The target is a PepSY domain-containing protein from an unclassified Sphingomonas.

Target sequence: MKTLALIATGLMIAPAPARADQPGQDWISIGQAERVLHREGYRLIEIEPEDDHWEGEATRHGRTWDFRMSPKTGRIIAMEPDTD

Starting binder: MEKLIEVIIEIIRDVIELRIQLEKLGAEAKKEGDPRKLEEEFGKTKLKSAKRNLERAKEILPEEEADEALEFYWRLVDIILERKDKILESFNQ

Predicted complex (target, then binder):
């Protein structure tokens, strides 16, 4: 009767794999990312970690932009108007 | 004009709350010796404030007035962010 072991294993519950929305420990912080955007005239309104970049939304002059940012340096990789 | 005043009042309330939360989180981060916690926790709090005020202004006000209200909001938030930076600097003293 081996099924019982599977249930117990499943109950250990998947400590979920590192959640996709968690930044690496060597990434710049949300506050540091905000400073980078602010220097370029952007106001941060949303940011999430992705596998290999910060991704989010910022405003400048009343328009919303979607951005991607290098996670360790804060370099802005992409800045595109929000199509939504 | 009356809707603009209402949005401005809500902005002021929100920024006052941001300042209160900043000082609370700053004190907690100092007790724990963890300045990154301040940056992350306050960053999330400020993002919620920014989304709320962006949505409120655009929903209630014509475009030109919404832009003016949001510019006012961001000027106040800049002061809050300067205070955050001062708190973070105190961790190195």
């Amino acid at each position: 009767m081996k099924t019982l072991a599977l249930i117990a294993t499943g109950l250990m519950i998947a400590p979920a794999p590192a959640r996709a929305d968690q930044p690496g420990q060597d990434w710049i912080s949300i506050g540091q990312a905000e400073r980078v955007l602010h220097r370029e005239g952007y106001r941060l309104i949303e940011i999430e970690p992705e596998d290999d970049h910060w991704e989010g939304e910022a405003t400048r002059h009343g328009r919303t932009w979607d951005f991607r940012m290098s996670p360790k340096t804060g370099r802005i990789i992409a800045m595109e108007p929000d199509t939504d | 004009m009356e809707k603009l005043i209402e949005v401005i009042i809500e902005i002021i309330r929100d920024v006052i709350e941001l300042r209160i939360q900043l000082e609370k989180l700053g004190a907690e981060a100092k007790k724990e010796g963890d300045p990154r916690k301040l940056e992350e926790e306050f960053g999330k709090t400020k993002l919620k404030s920014a989304k709320r005020n962006l949505e409120r202004a655009k929903e209630i006000l014509p475009e030109e007035e919404a832009d003016e209200a949001l510019e006012f909001y961001w000027r106040l938030v800049d002061i809050i962010l300067e205070r955050k930076d001062k708190i973070l600097e105190s961790f190195n003293q």

All structures and binding changes here are computed predictions, not measurements.

The first mutant is K44Y/D78N/L88Q. Binder D78 hydrogen-bonds to target H38 and forms a salt bridge with R43, while K44 and L88 graze target I30 and R35. If these mutations are introduced, binding is predicted to weaken greatly. No reliable complex emerges. Losing the charge opposite R43 could matter, but any of the three may be responsible.

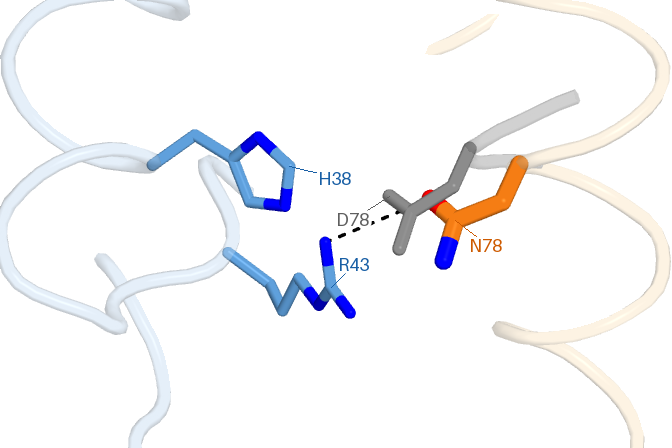
D78N near target H38 and R43, with the old side chain gray, the new one orange and target residues blue. Throughout, dashed lines are the polar contacts of just the one model drawn; the text goes by what most predictions agree on, which may be fewer bonds.

In K44R/E71D, binder K44 starts out brushing target I30, and E71 has no stable contact. It seems from the prediction that the pair favors binding, and it becomes the best design so far. R44 packs against I30, and binder E40 now rests on target S29, though D78 loses its bond to H38. Arginine's longer reach is a plausible cause, but E71D is not tested separately.

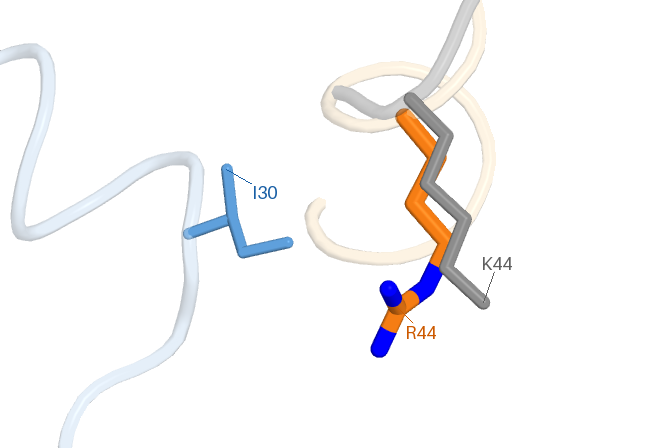
K44R near target I30.

E40R/D85N replaces two binder acids: E40, lying against target S29, and D85, paired with target R35. The predicted hold on the target is much looser. R40 finds no steady partner, N85 only skims R35, and binder R44 comes off I30. Both mutations make the binder more positive, which may suit the neighborhood of R35 poorly.

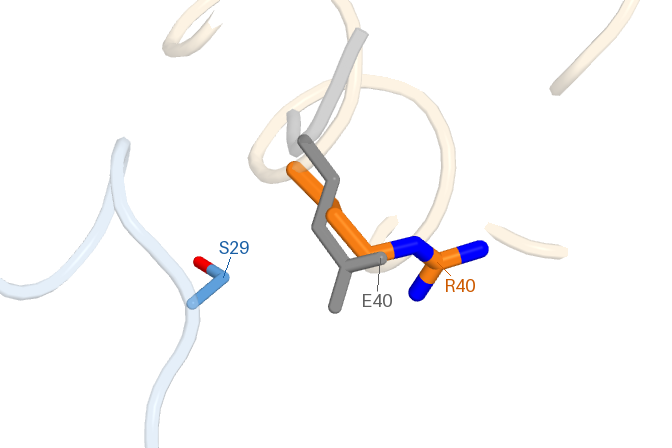
E40R near target S29.

L81I/K84Q alters binder L81, which packs against target E34, and K84, which sits near the like charge of target R35. For this binder, the pair is predicted to hinder binding severely. The model cannot place the mutant with confidence. Removing a repulsion ought to help, so perhaps isoleucine's branched shape fits badly at 81, though the two effects cannot be separated.

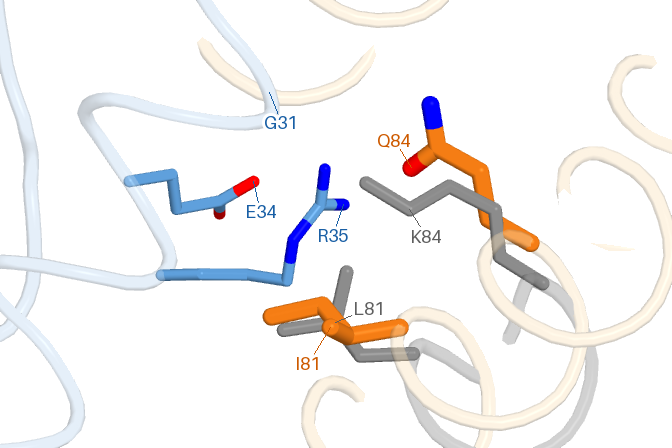
L81I and K84Q near target G31, E34 and R35.

E39V/E40L/K46L makes three charged binder residues hydrophobic. E39 pairs with target R35, E40 rests on S29, and K46 binds both E34 and the backbone of L44. With these mutations, predicted binding falls sharply. There is no dependable pose to inspect, but valine and leucine can supply neither salt bridges nor side-chain hydrogen bonds.

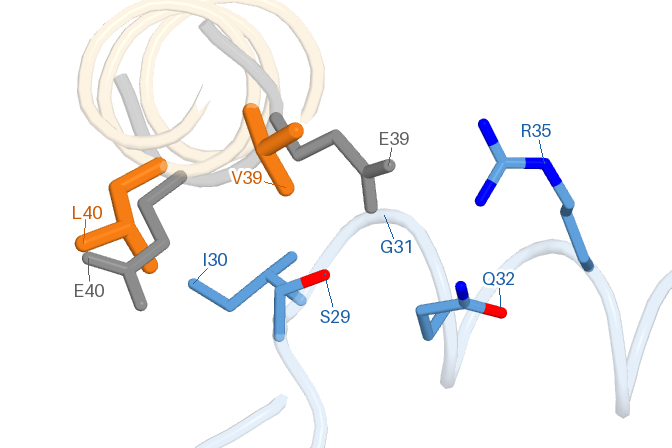
E39V and E40L, overlaid on the earlier design's pose, near target S29, I30, G31, Q32 and R35.

E39G/K84V/D85N changes three binder residues around target R35: its salt-bridge partners E39 and D85, and the like-charged K84. The combination appears strongly unfavorable to predicted binding. No convincing complex forms. Relieving one repulsion probably cannot repay the loss of two attractions, and glycine may also destabilize the binder's second helix.

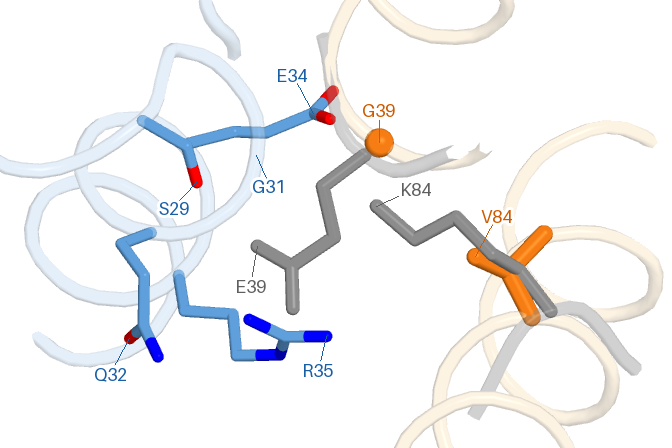
E39G and K84V, overlaid on the earlier design's pose, near target S29, G31, Q32, E34 and R35.

The next change is E39Q/W74L. Binder E39 pairs with target R35, and W74 lies on the strand residues R43 and I45. The modelled grip becomes far looser. The binder's placement is uncertain. Glutamine keeps glutamate's shape without its charge, and leucine lacks tryptophan's flat ring, so either loss could matter.

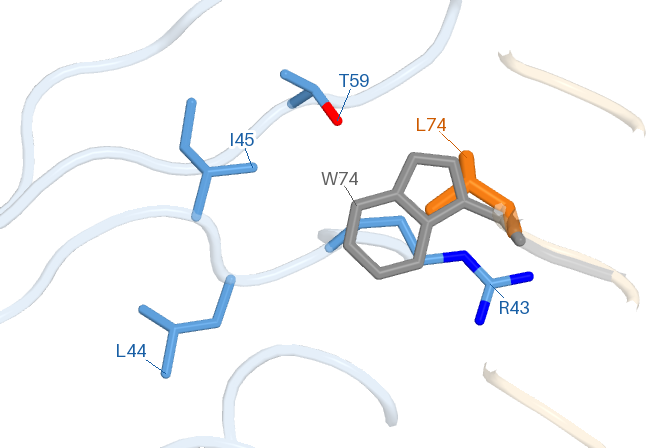
W74L, overlaid on the earlier design's pose, near target R43, L44, I45 and T59.

L47W/K58R enlarges binder L47, which packs against target L44 and I45, and K58, which just reaches T64. These mutations are expected to hinder binding badly. No trustworthy pose results. K58R is a conservative swap at a marginal contact, so the likelier problem is tryptophan crowding the target's strand.

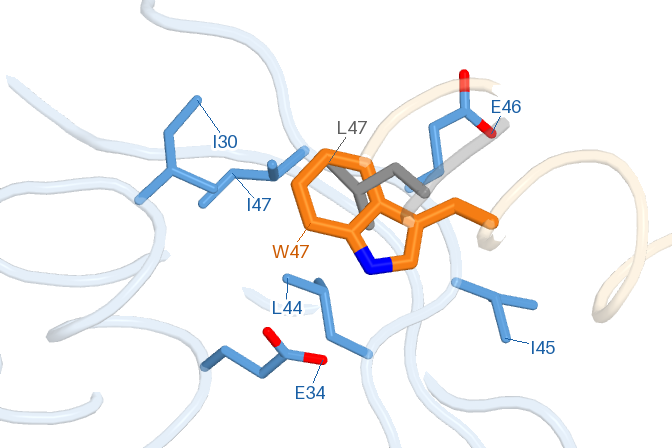
L47W near target I30, E34, L44, I45, E46 and I47.

E40D shortens the binder acid that rests on target S29 by one carbon. If it is introduced, binding is predicted to improve, and it joins K44R/E71D in the best design so far. D40 hydrogen-bonds to the backbone of target I30, and binder E39 settles against S29. The shorter side chain seems to put its carboxylate at the right distance from the backbone NH.

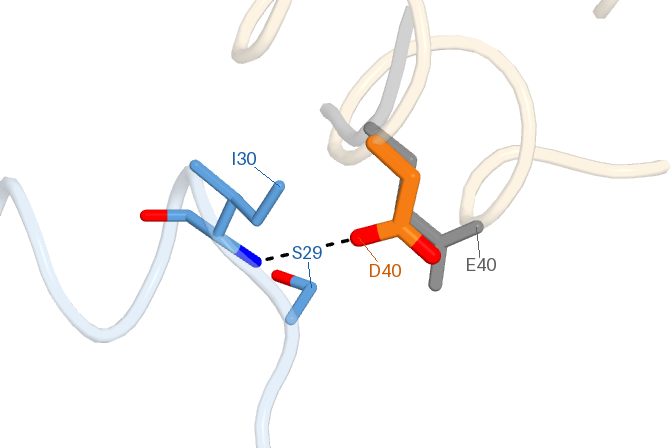
E40D near target S29 and I30.

In K58Q/W74F, binder K58 starts in light contact with target G62 and T64, and W74 packs against R43. The pair looks very unfavorable to binding in the prediction. Q58 grazes only G62, while F74 packs against R43 and T59 and makes a backbone hydrogen bond to R43. These contacts do not explain so large a drop.

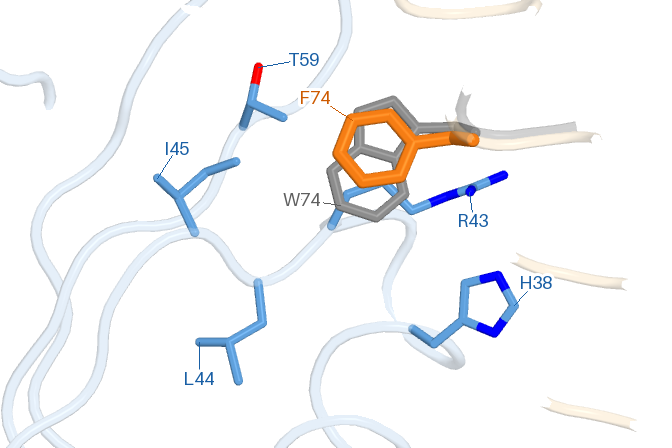
W74F near target H38, R43, L44, I45 and T59.

L88Q now comes alone, at a binder position that only brushes target R35. The computed hold is much looser. Q88 has no lasting contact. Binder K46 and K58 gain contacts with target E34 and G62, but R36 lets go of target W27 and S29, and D40 loses its bond to I30. Leucine may help position the binder's helices, and its loss could also have hurt the first mutant.

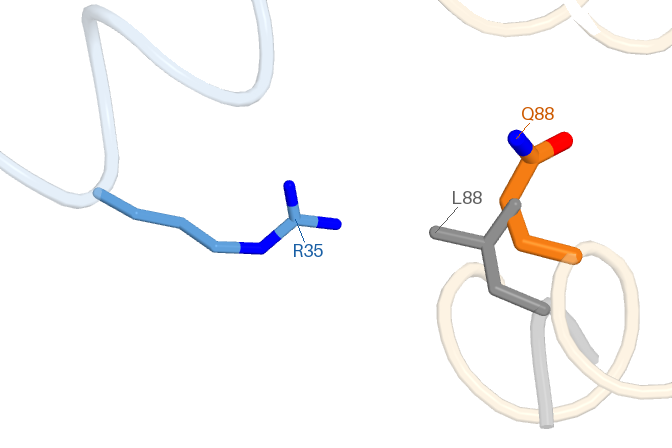
L88Q near target R35.

R44L/W74F changes binder R44, now only skimming target I30, and W74, which lies on R43. For this binder, the pair is predicted to hinder binding greatly. L44 packs against target I30, and F74 against R43 and I45, but binder D40 loses its backbone bond and L54 leaves target T59. The new hydrophobic contacts may come at the cost of shifting the second helix.

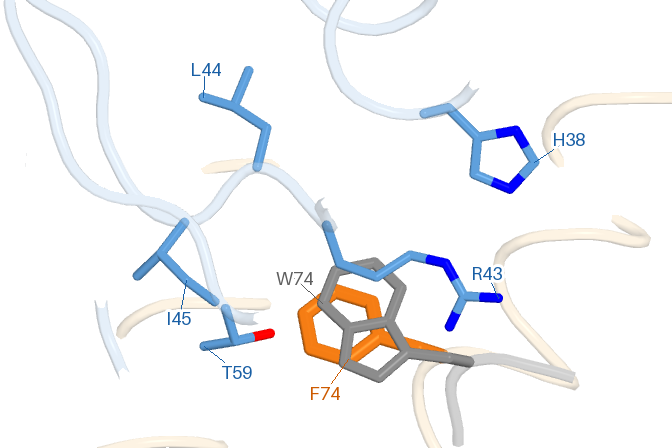
W74F near target H38, R43, L44, I45 and T59.

D67E lengthens a binder acid that grazes target G62. With this mutation, predicted binding stays about the same, and it is not kept. E67 touches G62 just as lightly, as might be expected of a conservative change at the rim.

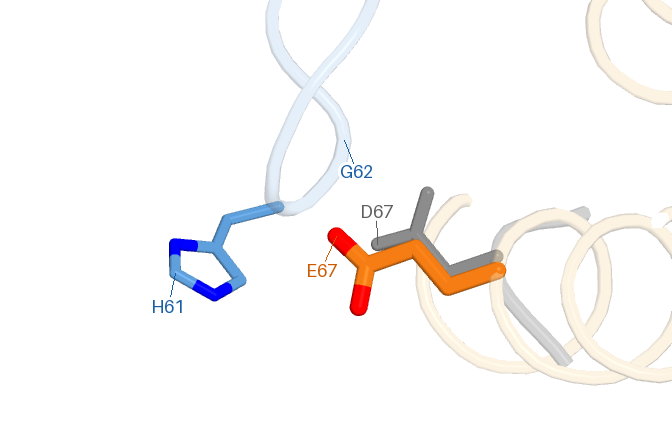
D67E near target H61 and G62.

In I20K/L47A/W74F, binder I20 has no steady target contact, L47 packs against target L44 and I45, and W74 against R43. The trio appears favorable to predicted binding and becomes the best design so far. K20 stays clear of the target, A47 keeps both of leucine's contacts, and F74 covers R43 and T59. Binder A50 and K51 now pack against I45, and E39 forms a backbone-to-backbone hydrogen bond with target G31.

Alanine may let the helix lie closer to the strand, which would fit the poor result with tryptophan there, though no mutation is isolated. W74F also appeared in two much weaker mutants, so its value may depend on the mutations that accompany it.

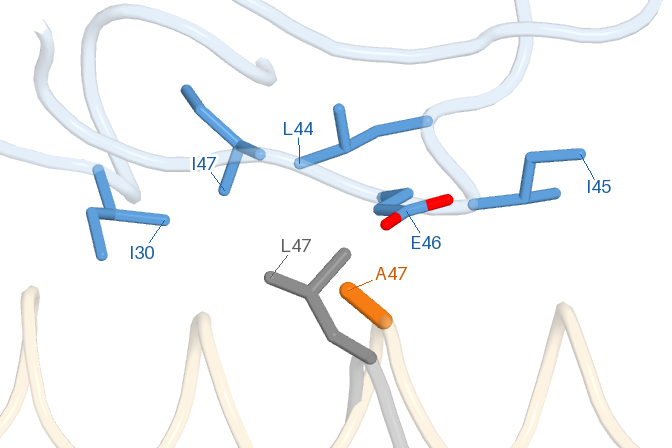
L47A near target I30, L44, I45, E46 and I47.

The next change is R36N/K51T/D67H. Binder R36 bonds to the backbone of target W27 and rests on S29, K51 packs against I45 and E46 and forms salt bridges with E46 and E57, and D67 brushes G62. The predicted hold is far looser. N36 loses contact, T51 bonds only to the I45 backbone, and binder A47 and L54 lose their packing. H67 packs against target G62 and D78 regains H38, but these gains probably cannot replace the reach and charge of the two basic residues.

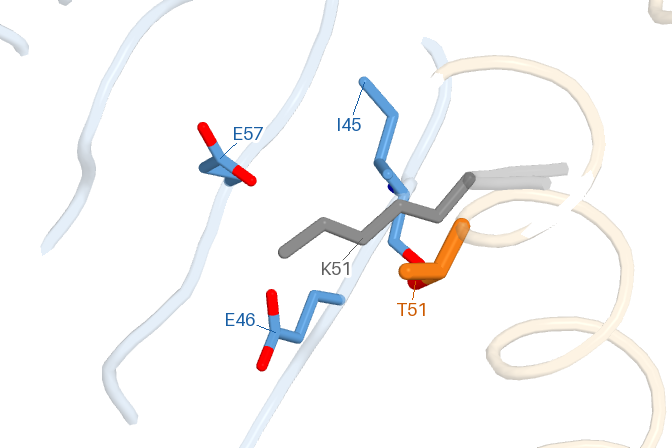
K51T near target I45, E46 and E57.

E39I/A47L/K51H alters three well-connected binder residues. E39 contacts target S29, G31 and R35, A47 lies on L44 and I45, and K51 reaches I45, E46 and E57. The set is predicted to hinder binding severely. No reliable pose is found. Leucine at 47 was tolerated earlier, so the lost charges at 39 and 51 are the stronger suspects.

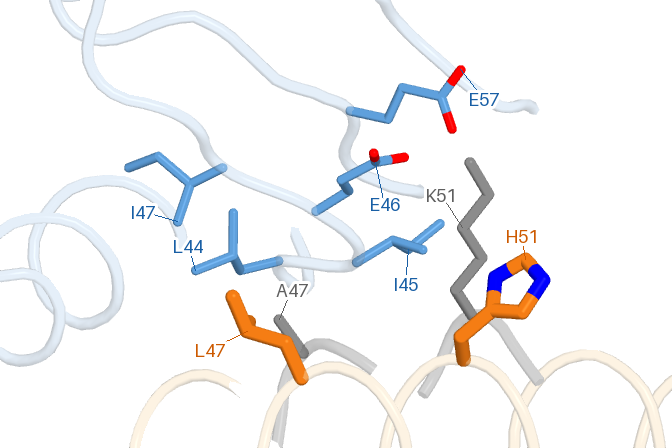
K51H and A47L near target L44, I45, E46, I47 and E57.

In I8K/K46L, binder I8 has no steady target contact, while K46 pairs with target E34 and bonds to the L44 backbone. If the two are introduced, binding is predicted to improve, and both are kept. Neither new residue holds the target, and binder D40, A50 and K51 each lose a packing contact, so the contacts do not explain the gain. K46's bonds are evidently dispensable here, which suggests that the acids were the costlier loss in E39V/E40L/K46L.

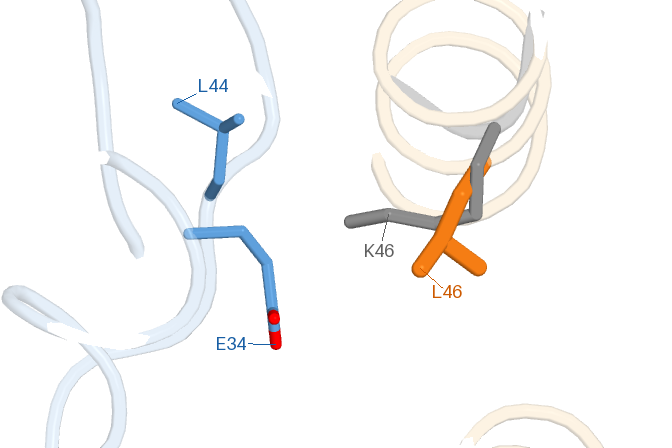
K46L near target E34 and L44.

This mutant, I8K/I20K/E40D/K44R/K46L/L47A/E71D/W74F relative to the start, is the best overall. Its interface is modelled confidently, and it is predicted to bind far better than the starting binder.

Final binder: MEKLIEVKIEIIRDVIELRKQLEKLGAEAKKEGDPRKLEDEFGRTLAKSAKRNLERAKEILPEEEADEALDFYFRLVDIILERKDKILESFNQ

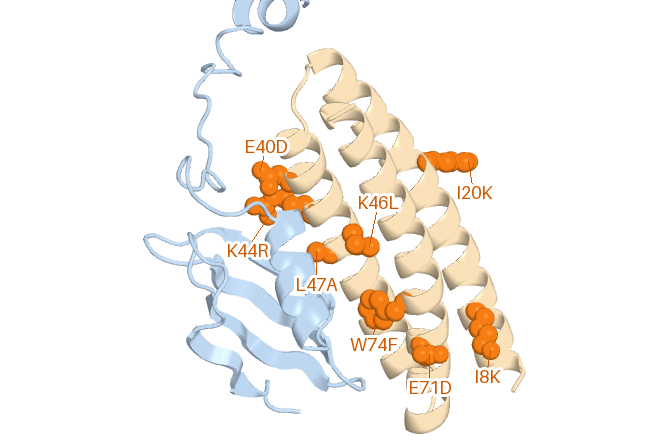
The final complex, with the target pale blue, the binder pale orange and side chains that differ from the start as orange spheres.

The predictions favor a binder that grips target W27 through G31 largely by the backbone. Binder R36 bonds to W27, the backbone of E39 to G31, and a short acid at 40 to I30, while R44 lies on I30 and bonds to the backbone of I47. They also favor matched charges: acids at binder 39 and 85 for target R35, an acid at 78 for R43, and lysine at 51 for E46 and E57. Against the target's strands, the favored design has a small residue at 47 on L44 and I45, leucine at 54 on T59, and an aromatic ring at 74 on R43 and T59, with K58 bonding to the loop backbone at G62.

The predictions argue against neutralizing those paired charges, shortening R36, or putting a bulky ring at 47, although this evidence comes from combined mutations. They also warn against replacing L88 with glutamine, despite how little that leucine touches the target.